# Single substitutions in a minibinder against a putative Sphingopyxis phage head-tail adaptor

The target was a putative SPP1-family phage head-tail adaptor from Sphingopyxis.

Target sequence: MKPFVLDQKITLQRYTATQDEYGEEVRTWTDLGDERAKKFQGRGDERRQAAREQGTKTATFMMHSNARTRGLLVRDRIVHDGANWDITDVSDGSPQRGFLEATATRVVE

Starting binder sequence: SSEEEEEEDKLLSPAQLRKAIAINKAMIKELKKYLKEAEDKNEKKNLKETIKEHKKLVKRLEKRLAELLAQ

In silico complex, binder last:
Amino acid sequence: MKPFVLDQKITLQRYTATQDEYGEEVRTWTDLGDERAKKFQGRGDERRQAAREQGTKTATFMMHSNARTRGLLVRDRIVHDGANWDITDVSDGSPQRGFLEATATRVVE
Amino acid sequence: SSEEEEEEDKLLSPAQLRKAIAINKAMIKELKKYLKEAEDKNEKKNLKETIKEHKKLVKRLEKRLAELLAQ
């Protein structure tokens, strides 16, 4: 039996920024591609952080390490379960090697 | 980098190396299943590259394990 299963399908996105005629930033989001991930939600640290940041939810997405995921930036986002999850951190310290973790938040309205 | 990853491998025990090798081999098997079912060109390319990365990692970890067992 595998220690974890990457059972969630996610889409990674990146924006380009331009300015409109009034100098306001306009973001255009483009797909980087799909990945499979394991989503971790409700861990103790994430619960404490969510309490401090009322109106947001935090999750960690573990995915395969490849050229696409190693290129993720904190300005990128994850589209999952009908929501946009803004990436706040990317880590590659798994003792099993071969995986990356992205921590991301979304606004709950 | 590849050099930083190899230095981190030196910190792993034989038991940790065996576990990492097994997990990565299992992921290769799953990725091959997804590749067989994939129809999108970009998805296929990403899957092939991901499989290649896991294979390289398995070879590197197996080499390190063999070095430790030979000591």
């Amino acid at each position: 039996m595998k220690p974890f299963v990457l059972d969630q399908k996610i889409t990674l996105q990146r924006y380009t920024a331009t300015q409109d005629e009034y100098g306001e930033e306009v973001r255009t989001w483009t797909d980087l591609g799909d990945e499979r991930a394991k989503k971790f939600q409700g861990r103790g640290d994430e619960r404490r952080q969510a309490a401090r940041e009322q109106g947001t939810k935090t999750a960690t997405f573990m995915m395969h390490s490849n050229a696409r995921t190693r290129g993720l930036l904190v300005r990128d986002r994850i589209v999952h379960d009908g929501a946009n999850w803004d990436i706040t951190d990317v880590s590659d310290g798994s003792p099993q090697r071969g995986f990356l973790e992205a921590t991301a938040t979304r606004v709950v309205e | 980098s590849s050099e930083e990853e190899e230095e981190e491998d030196k910190l792993l025990s034989p038991a940790q190396l065996r576990k990492a090798i097994a997990i990565n081999k299992a992921m290769i098997k799953e990725l091959k299943k997804y590749l067989k079912e994939a129809e999108d060109k970009n998805e296929k390319k990403n899957l092939k590259e991901t499989i290649k990365e896991h294979k390289k990692l398995v070879k590197r970890l197996e080499k390190r394990l063999a070095e430790l067992l030979a000591q």

All structures and effects on binding described here were predicted by computation, and none was measured.

## Step 1: leucine in place of Glu8

Glu8, in the binder's first helix, formed a salt bridge and a backbone hydrogen bond with target Arg97. Leucine in its place was computed to be favorable, and the variant became the incumbent, the best design so far. Leu8 packed against Arg97, and binder Glu43 gained a salt bridge with target Arg68. The arginine's aliphatic stem may have suited a nonpolar neighbor, especially with binder Asp9 available to pair with its charge.

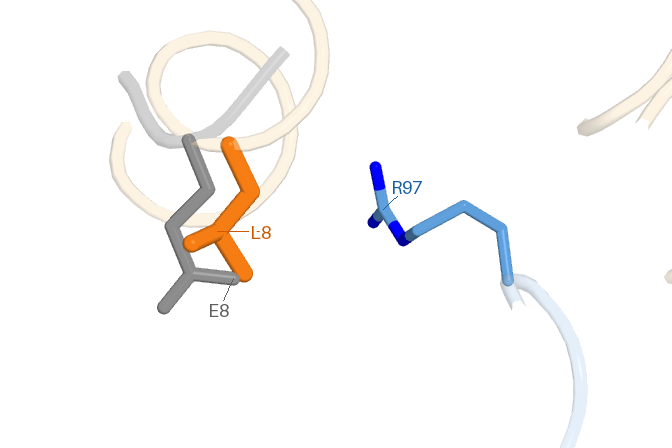
Leucine in place of binder Glu8 beside target Arg97, with the old side chain gray, the new one orange and target residues blue. Each close-up shows one of several predicted models, with close polar atoms joined by dashes; a bond that most other predictions lack is treated as absent in the text.

## Step 2: tyrosine in place of Glu53

In the binder's third helix, Glu53 made a salt bridge with target Arg70. The tyrosine substitution was computed to be strongly unfavorable. The ring lay against target Ser65, Asn66 and Arg70, while binder Ile23 lost contact with target Phe4 and the Glu43 salt bridge disappeared. The added packing apparently could not replace a negative charge beside the arginine.

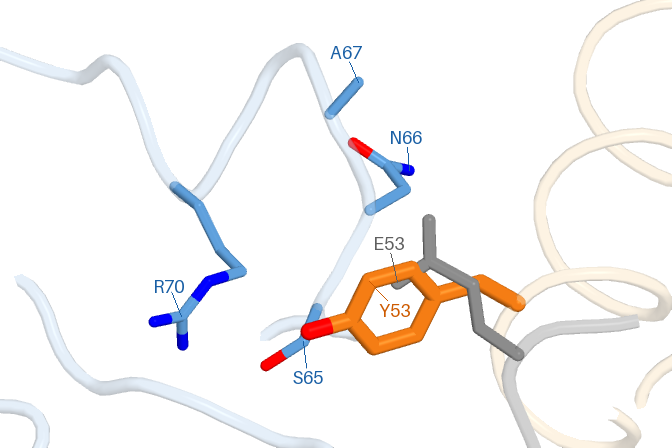
Tyrosine in place of binder Glu53, with target Ser65, Asn66, Ala67 and Arg70.

## Step 3: glycine in place of Leu31

Leu31, on the binder's second helix, rested against target His64. With glycine there, predicted binding was essentially unchanged, and the incumbent stayed. Gly31 hardly reached His64, but binder Met27 gained a backbone hydrogen bond to it and traded target Phe99 for Phe4, which binder Glu30 also touched. Binder Glu43 and Asn46 lost their contacts with target Arg68. Gains and losses may have balanced.

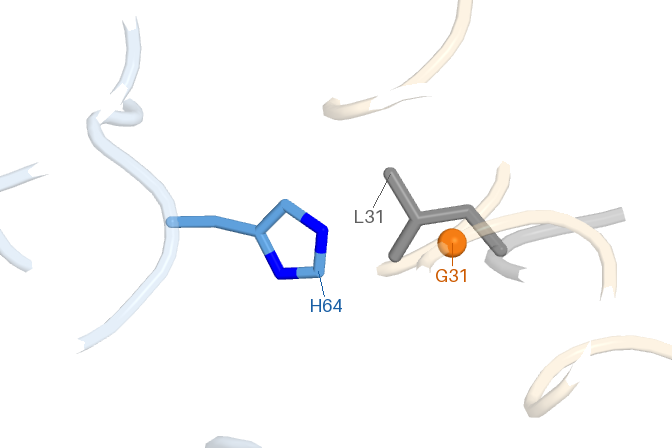
Glycine in place of binder Leu31, with target His64.

## Step 4: lysine in place of Tyr34

The ring of Tyr34, in the binder's second helix, packed against Arg36 on a target strand. Lysine was computed to be highly unfavorable, and the complex could no longer be placed with confidence. An aromatic face is a good partner for arginine, whereas lysine probably brought charge repulsion and less packing surface.

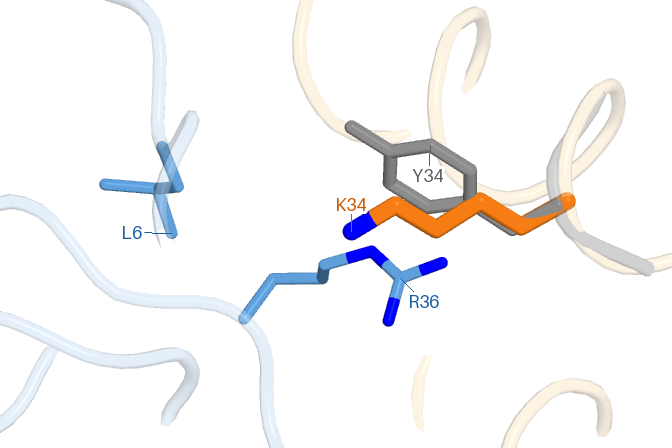
Lysine in place of binder Tyr34, overlaid on the earlier design's pose, with target Leu6 and Arg36.

## Step 5: valine in place of Glu53

This step returned to binder Glu53 and its salt bridge with target Arg70. The computed effect of valine was strongly unfavorable. The short side chain only grazed target Ser65. Large and small uncharged replacements had now both fared badly, suggesting that the position depended on its charge pairing.

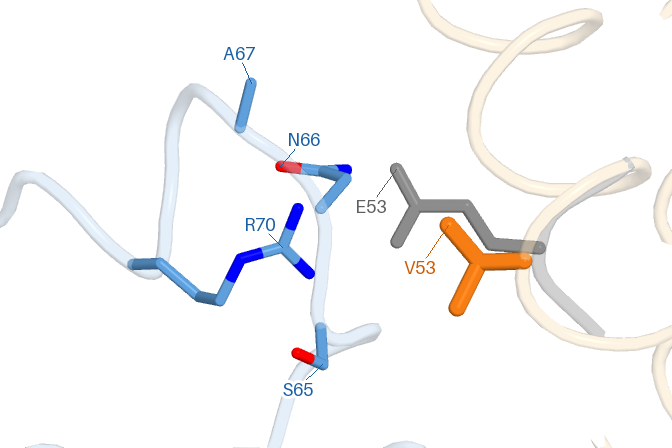
Valine in place of binder Glu53, with target Ser65, Asn66, Ala67 and Arg70.

## Step 6: asparagine in place of Met27

Met27, midway along the binder's second helix, lay against target His64 and Phe99. Asparagine was computed to be unfavorable. It kept both contacts and hydrogen-bonded to the backbone of target Arg97. Contacts shifted elsewhere too: binder Tyr34 bonded to the backbone of target Leu6, but binder His54 lost its hydrogen bond to target His64. A short polar amide probably suited this aromatic patch less well than methionine.

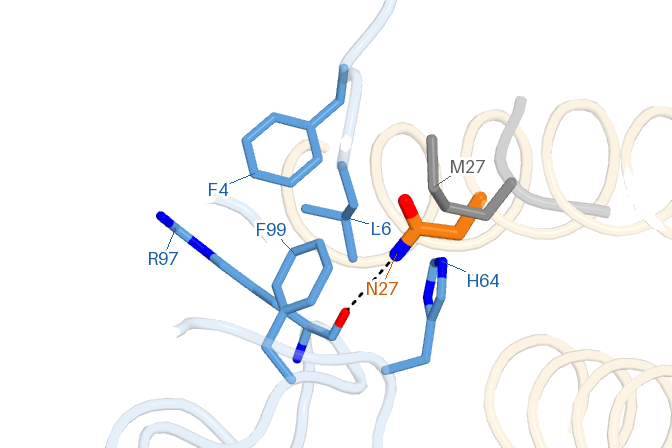
Asparagine in place of binder Met27, with target Phe4, Leu6, His64, Arg97 and Phe99.

## Step 7: methionine in place of Leu31

Methionine was tried where binder Leu31 packed against target His64. The substitution was computed to be markedly unfavorable. Met31 still touched His64, and new packing appeared at target Phe4, Pro95 and Gln96, but the hydrogen bond from binder His54 to His64 was lost, as was the Glu43 salt bridge. Since glycine had been tolerated, the likely problem was a longer side chain disturbing the arrangement around His64.

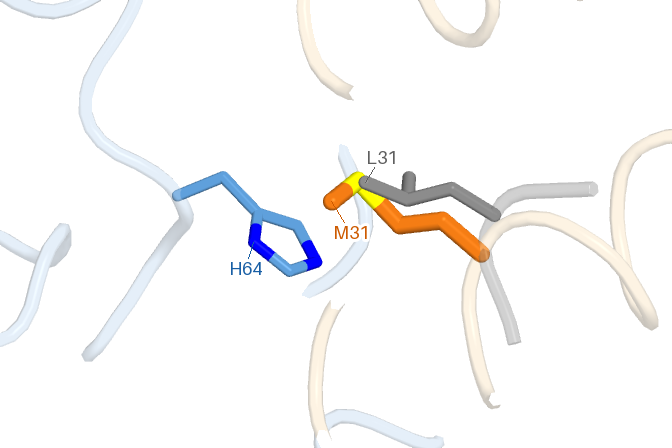
Methionine in place of binder Leu31, with target His64.

## Step 8: tyrosine in place of His54

His54, in the binder's third helix, hydrogen-bonded to target His64 and packed against target Gly98 and Phe99. Tyrosine proved strongly unfavorable in the computation. It bonded to His64 and the Gly98 backbone but did not pack on Phe99. Binder Ile23 also lost target Phe4 and Phe99, and binder Met27 lost His64. The larger ring seemed to displace the neighboring nonpolar contacts.

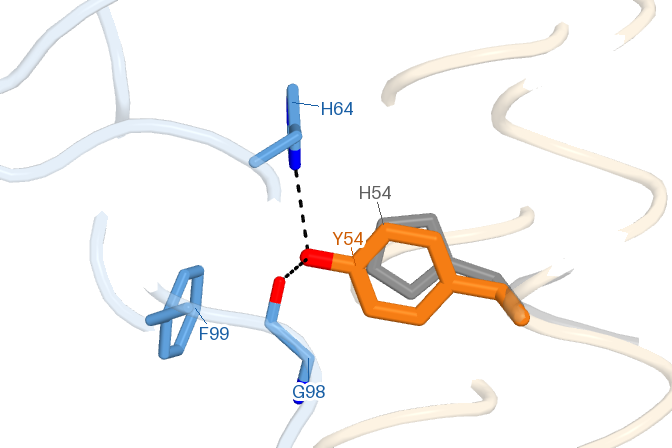
Tyrosine in place of binder His54, with target His64, Gly98 and Phe99.

## Step 9: glycine in place of Asp9

Asp9, in the binder's first helix, formed a salt bridge with target Arg97. Glycine was computed to be about neutral and was not carried forward. It made no stable contact with the target, while binder Met27 picked up target Phe4. This salt bridge appeared dispensable, perhaps because exposed charges are already well satisfied by water.

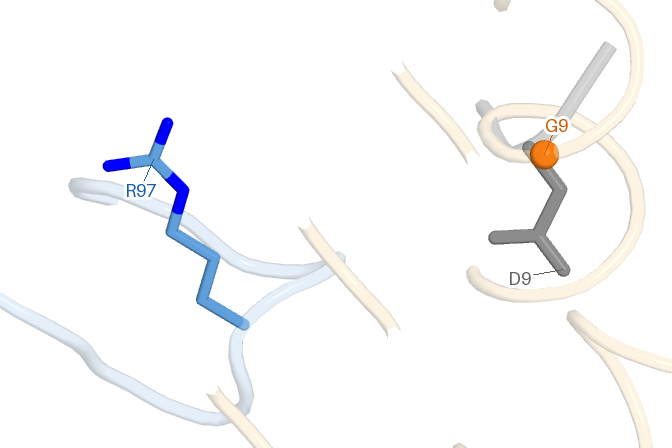
Glycine in place of binder Asp9, with target Arg97.

## Step 10: glutamine in place of His54

Glutamine replaced binder His54, which bonded to target His64 and lay against Gly98 and Phe99. The computed result was again strongly unfavorable. Gln54 hydrogen-bonded to the backbone of target Ser65 and Gly98, giving up the His64 bond and the ring's packing. Both replacements had lost Phe99, suggesting that histidine's compact shape mattered along with its hydrogen bonding.

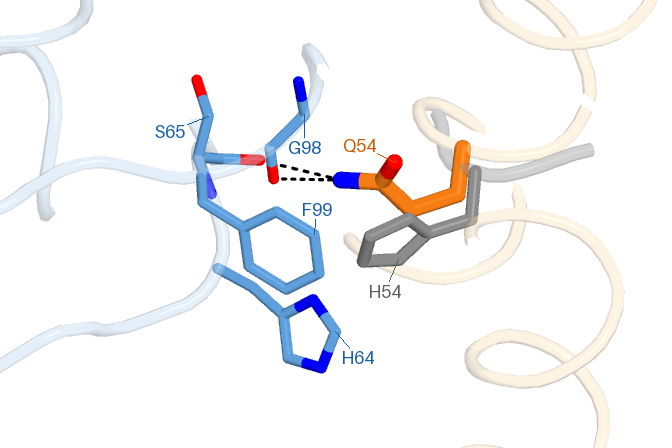
Glutamine in place of binder His54, with target His64, Ser65, Gly98 and Phe99.

## Step 11: lysine in place of Glu30

Glu30, in the binder's second helix, lightly brushed Val5 and Leu6 in a target loop. Lysine was computed to be very unfavorable and left no reliable binding arrangement. The sparse contacts did not explain so large an effect. The glutamate may have contributed through longer-range electrostatics or by stabilizing the binder itself.

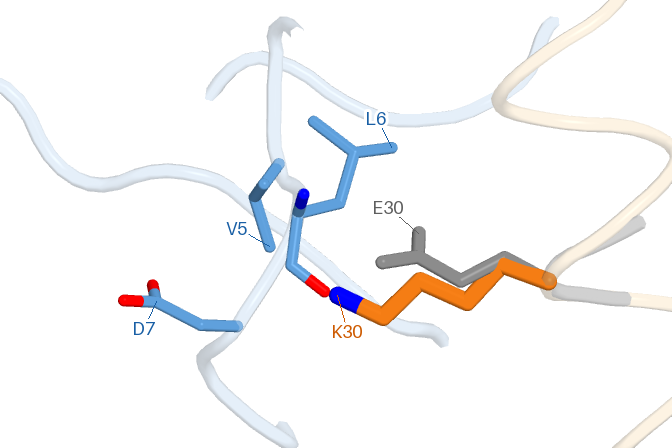
Lysine in place of binder Glu30, overlaid on the earlier design's pose, with target Val5, Leu6 and Asp7.

## Step 12: valine in place of Thr50

From the binder's third helix, Thr50 packed against target His64 and hydrogen-bonded to target Asn66. A strongly unfavorable effect was computed for valine, and the position of the binder became uncertain. Valine is close to threonine in shape but lacks its hydroxyl, so the bond to Asn66 was probably important.

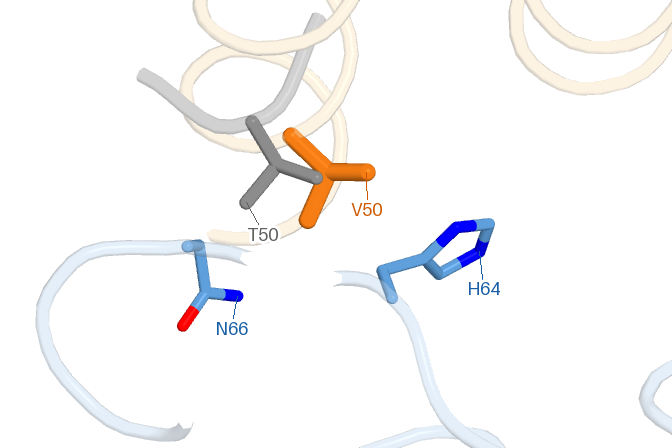
Valine in place of binder Thr50, with target His64 and Asn66.

## Step 13: lysine in place of Ile23

Ile23, in the binder's second helix, nestled against target Phe4 and Phe99. Lysine there was computed to be severely unfavorable, with no dependable model of the complex. Burying a charge against these rings would cost it its hydration, a likely reason for preferring the nonpolar isoleucine.

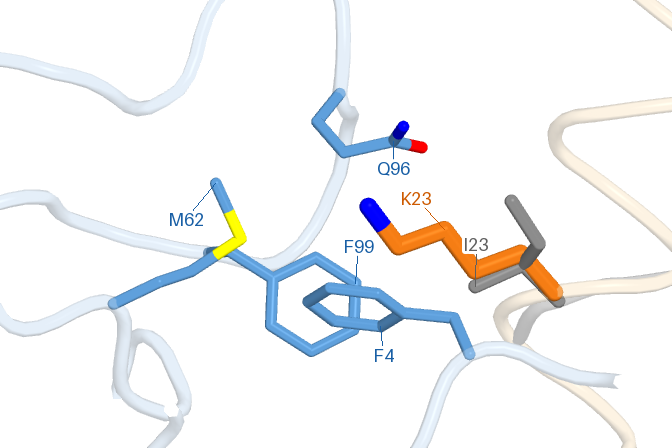
Lysine in place of binder Ile23, overlaid on the earlier design's pose, with target Phe4, Met62, Gln96 and Phe99.

## Step 14: threonine in place of Asn24

Asn24, also in the binder's second helix, hydrogen-bonded to the backbone of target Arg97. The change to threonine was computed to be strongly unfavorable, and no trustworthy binding mode emerged. Threonine is polar too, but its shorter, branched side chain may not have reached the target backbone as the amide did.

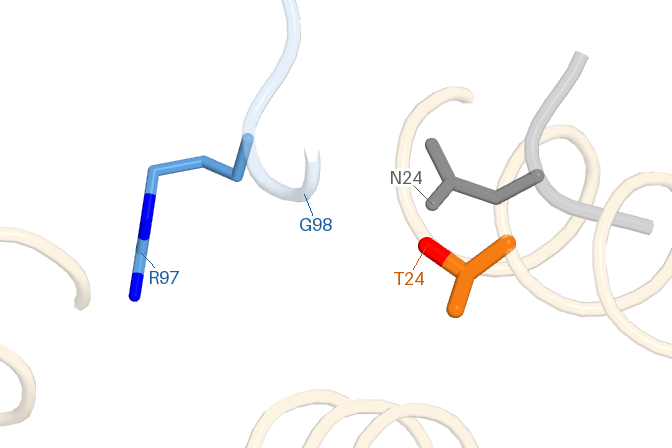
Threonine in place of binder Asn24, with target Arg97 and Gly98.

## Step 15: tyrosine in place of Glu43

Glu43, early in the binder's third helix, formed a salt bridge with target Arg68. It also packed against target Asp34 and bonded to its backbone, bringing like charges together. Tyrosine made little computed difference, so the incumbent was retained. The ring packed against target Lys9 and Asp34. New packing and relief of repulsion may have offset the lost polar contacts.

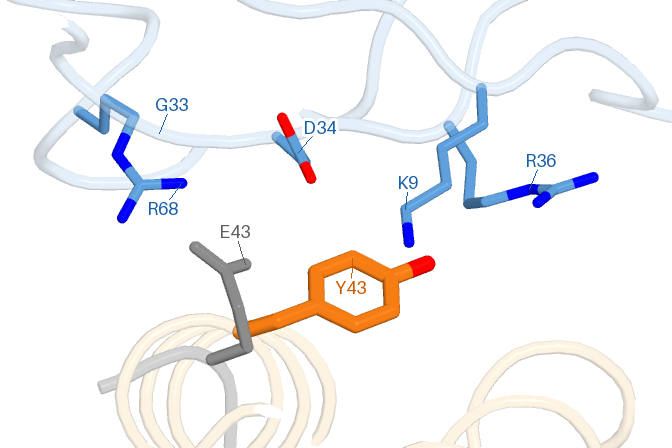
Tyrosine in place of binder Glu43, with target Lys9, Gly33, Asp34, Arg36 and Arg68.

## Step 16: aspartate in place of Asn42

Asn42, near the start of the binder's third helix, made only glancing contact with target Arg68. Aspartate was computed to be favorable, and this variant, still carrying Leu8, became the incumbent. Asp42 formed a salt bridge with Arg68, taking over from binder Glu43. The substitution added charge with almost no change in shape, and position 42 was probably the better place from which to engage this arginine.

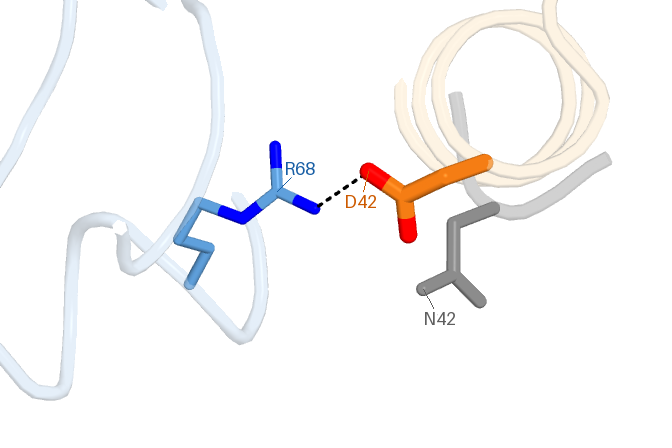
Aspartate in place of binder Asn42, with target Arg68.

## Step 17: valine in place of Glu30

In the new incumbent, binder Glu30 only skimmed target Val5. Valine was computed to be unfavorable. It held no lasting target contact, although binder Ile23 gained target Gln96 and binder Glu43 paired with target Arg36. Again the contacts offered little explanation. Removing the negative charge had cost less than reversing it had earlier, consistent with an electrostatic role.

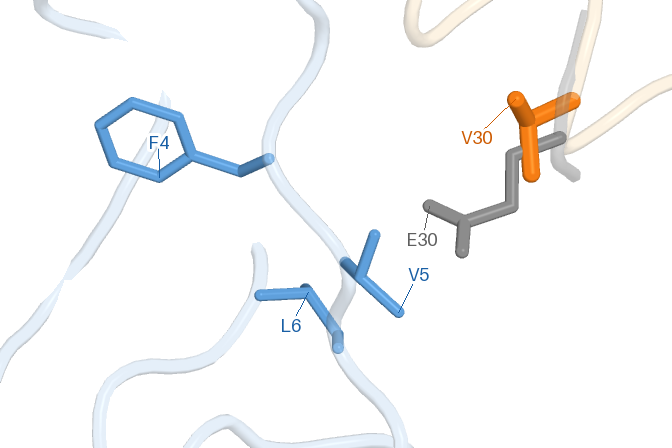
Valine in place of binder Glu30, with target Phe4, Val5 and Leu6.

## Step 18: glutamate in place of Leu31

Binder Leu31, still resting on target His64, was changed to glutamate. The computed effect was heavily unfavorable. Glu31 kept that contact, but binder His54 lost its hydrogen bond to His64, and binder Ile23 shifted from target Phe99 to Gln96. Methionine had disrupted the same bond, whereas glycine had spared it. Longer side chains, charged or neutral, thus appeared to unsettle this region.

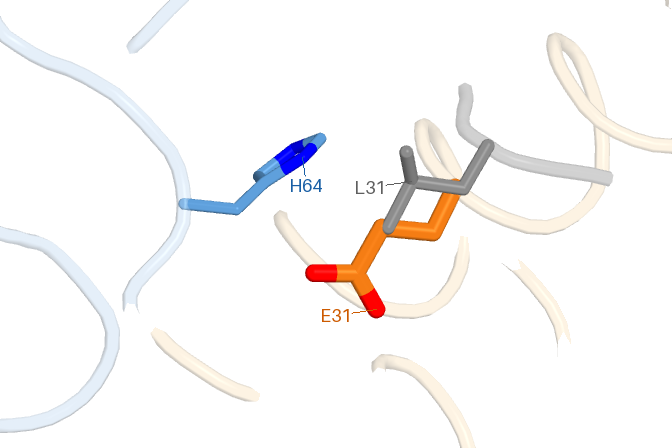
Glutamate in place of binder Leu31, with target His64.

## Step 19: tryptophan in place of Leu57

Leu57, in the binder's third helix, packed against target Gln96 and Arg97. Tryptophan was computed to be strongly unfavorable. Its ring lay against target Ser65 and Gly98 instead, and binder Ile23 lost target Phe99. The indole was probably too bulky for the leucine's site and loosened the adjacent packing.

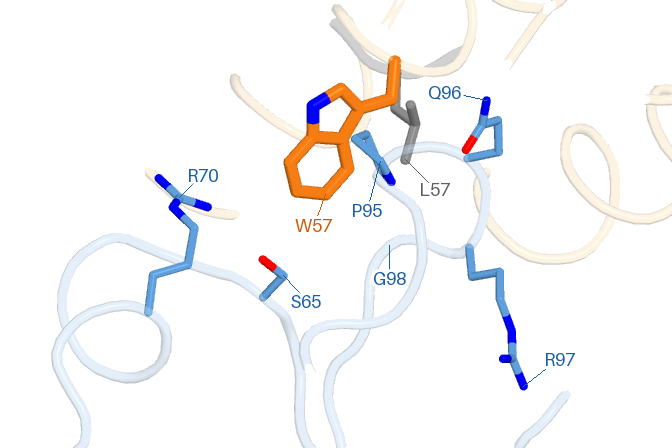
Tryptophan in place of binder Leu57, with target Ser65, Arg70, Pro95, Gln96, Arg97 and Gly98.

## The final design

The best design overall came from step 16 and carried leucine in place of Glu8 and aspartate in place of Asn42. It was computed to be much more favorable than the starting binder, with a confidently modelled interface. In that model, binder Glu5 and Asp9 hydrogen-bonded to target Gln96, and Leu8 was no longer among the main contacts, leaving the reason for its benefit uncertain.

Final binder sequence: SSEEEEELDKLLSPAQLRKAIAINKAMIKELKKYLKEAEDKDEKKNLKETIKEHKKLVKRLEKRLAELLAQ

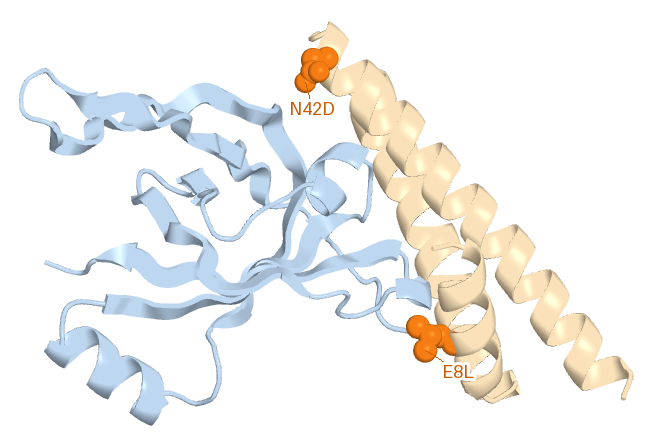
The whole final complex, with the target pale blue, the binder pale orange and the side chains that differ from the start as orange spheres.

## What the predictions favored for this target

The binder's second and third helices carried most of the interface. Around target His64 and Phe99, the predictions favored nonpolar side chains at binder positions 23 and 27 and histidine at 54, with leucine at 57 against target Gln96 and Arg97. Binder position 31 accepted leucine or glycine. Specific hydrogen bonds appeared to matter, from binder Thr50 to target Asn66 and from binder Asn24 to the target backbone at Gln96 or Arg97.

The target's arginines called for different partners: acidic binder residues at 42 and 53 for Arg68 and Arg70, and an aromatic ring at 34 for Arg36. Leucine was preferred to glutamate at binder position 8, and glutamate was best kept at 30 despite its slight contact. Binder positions 9 and 43 each tolerated the substitution tried.

The predictions argued against lysine at binder positions 23, 30 and 34, longer side chains at 31, larger rings at 54 and 57, and loss of the charge at 53. Above all, they favored preserving the fit around target His64 and Phe99, since new contacts elsewhere seldom made up for disturbing it.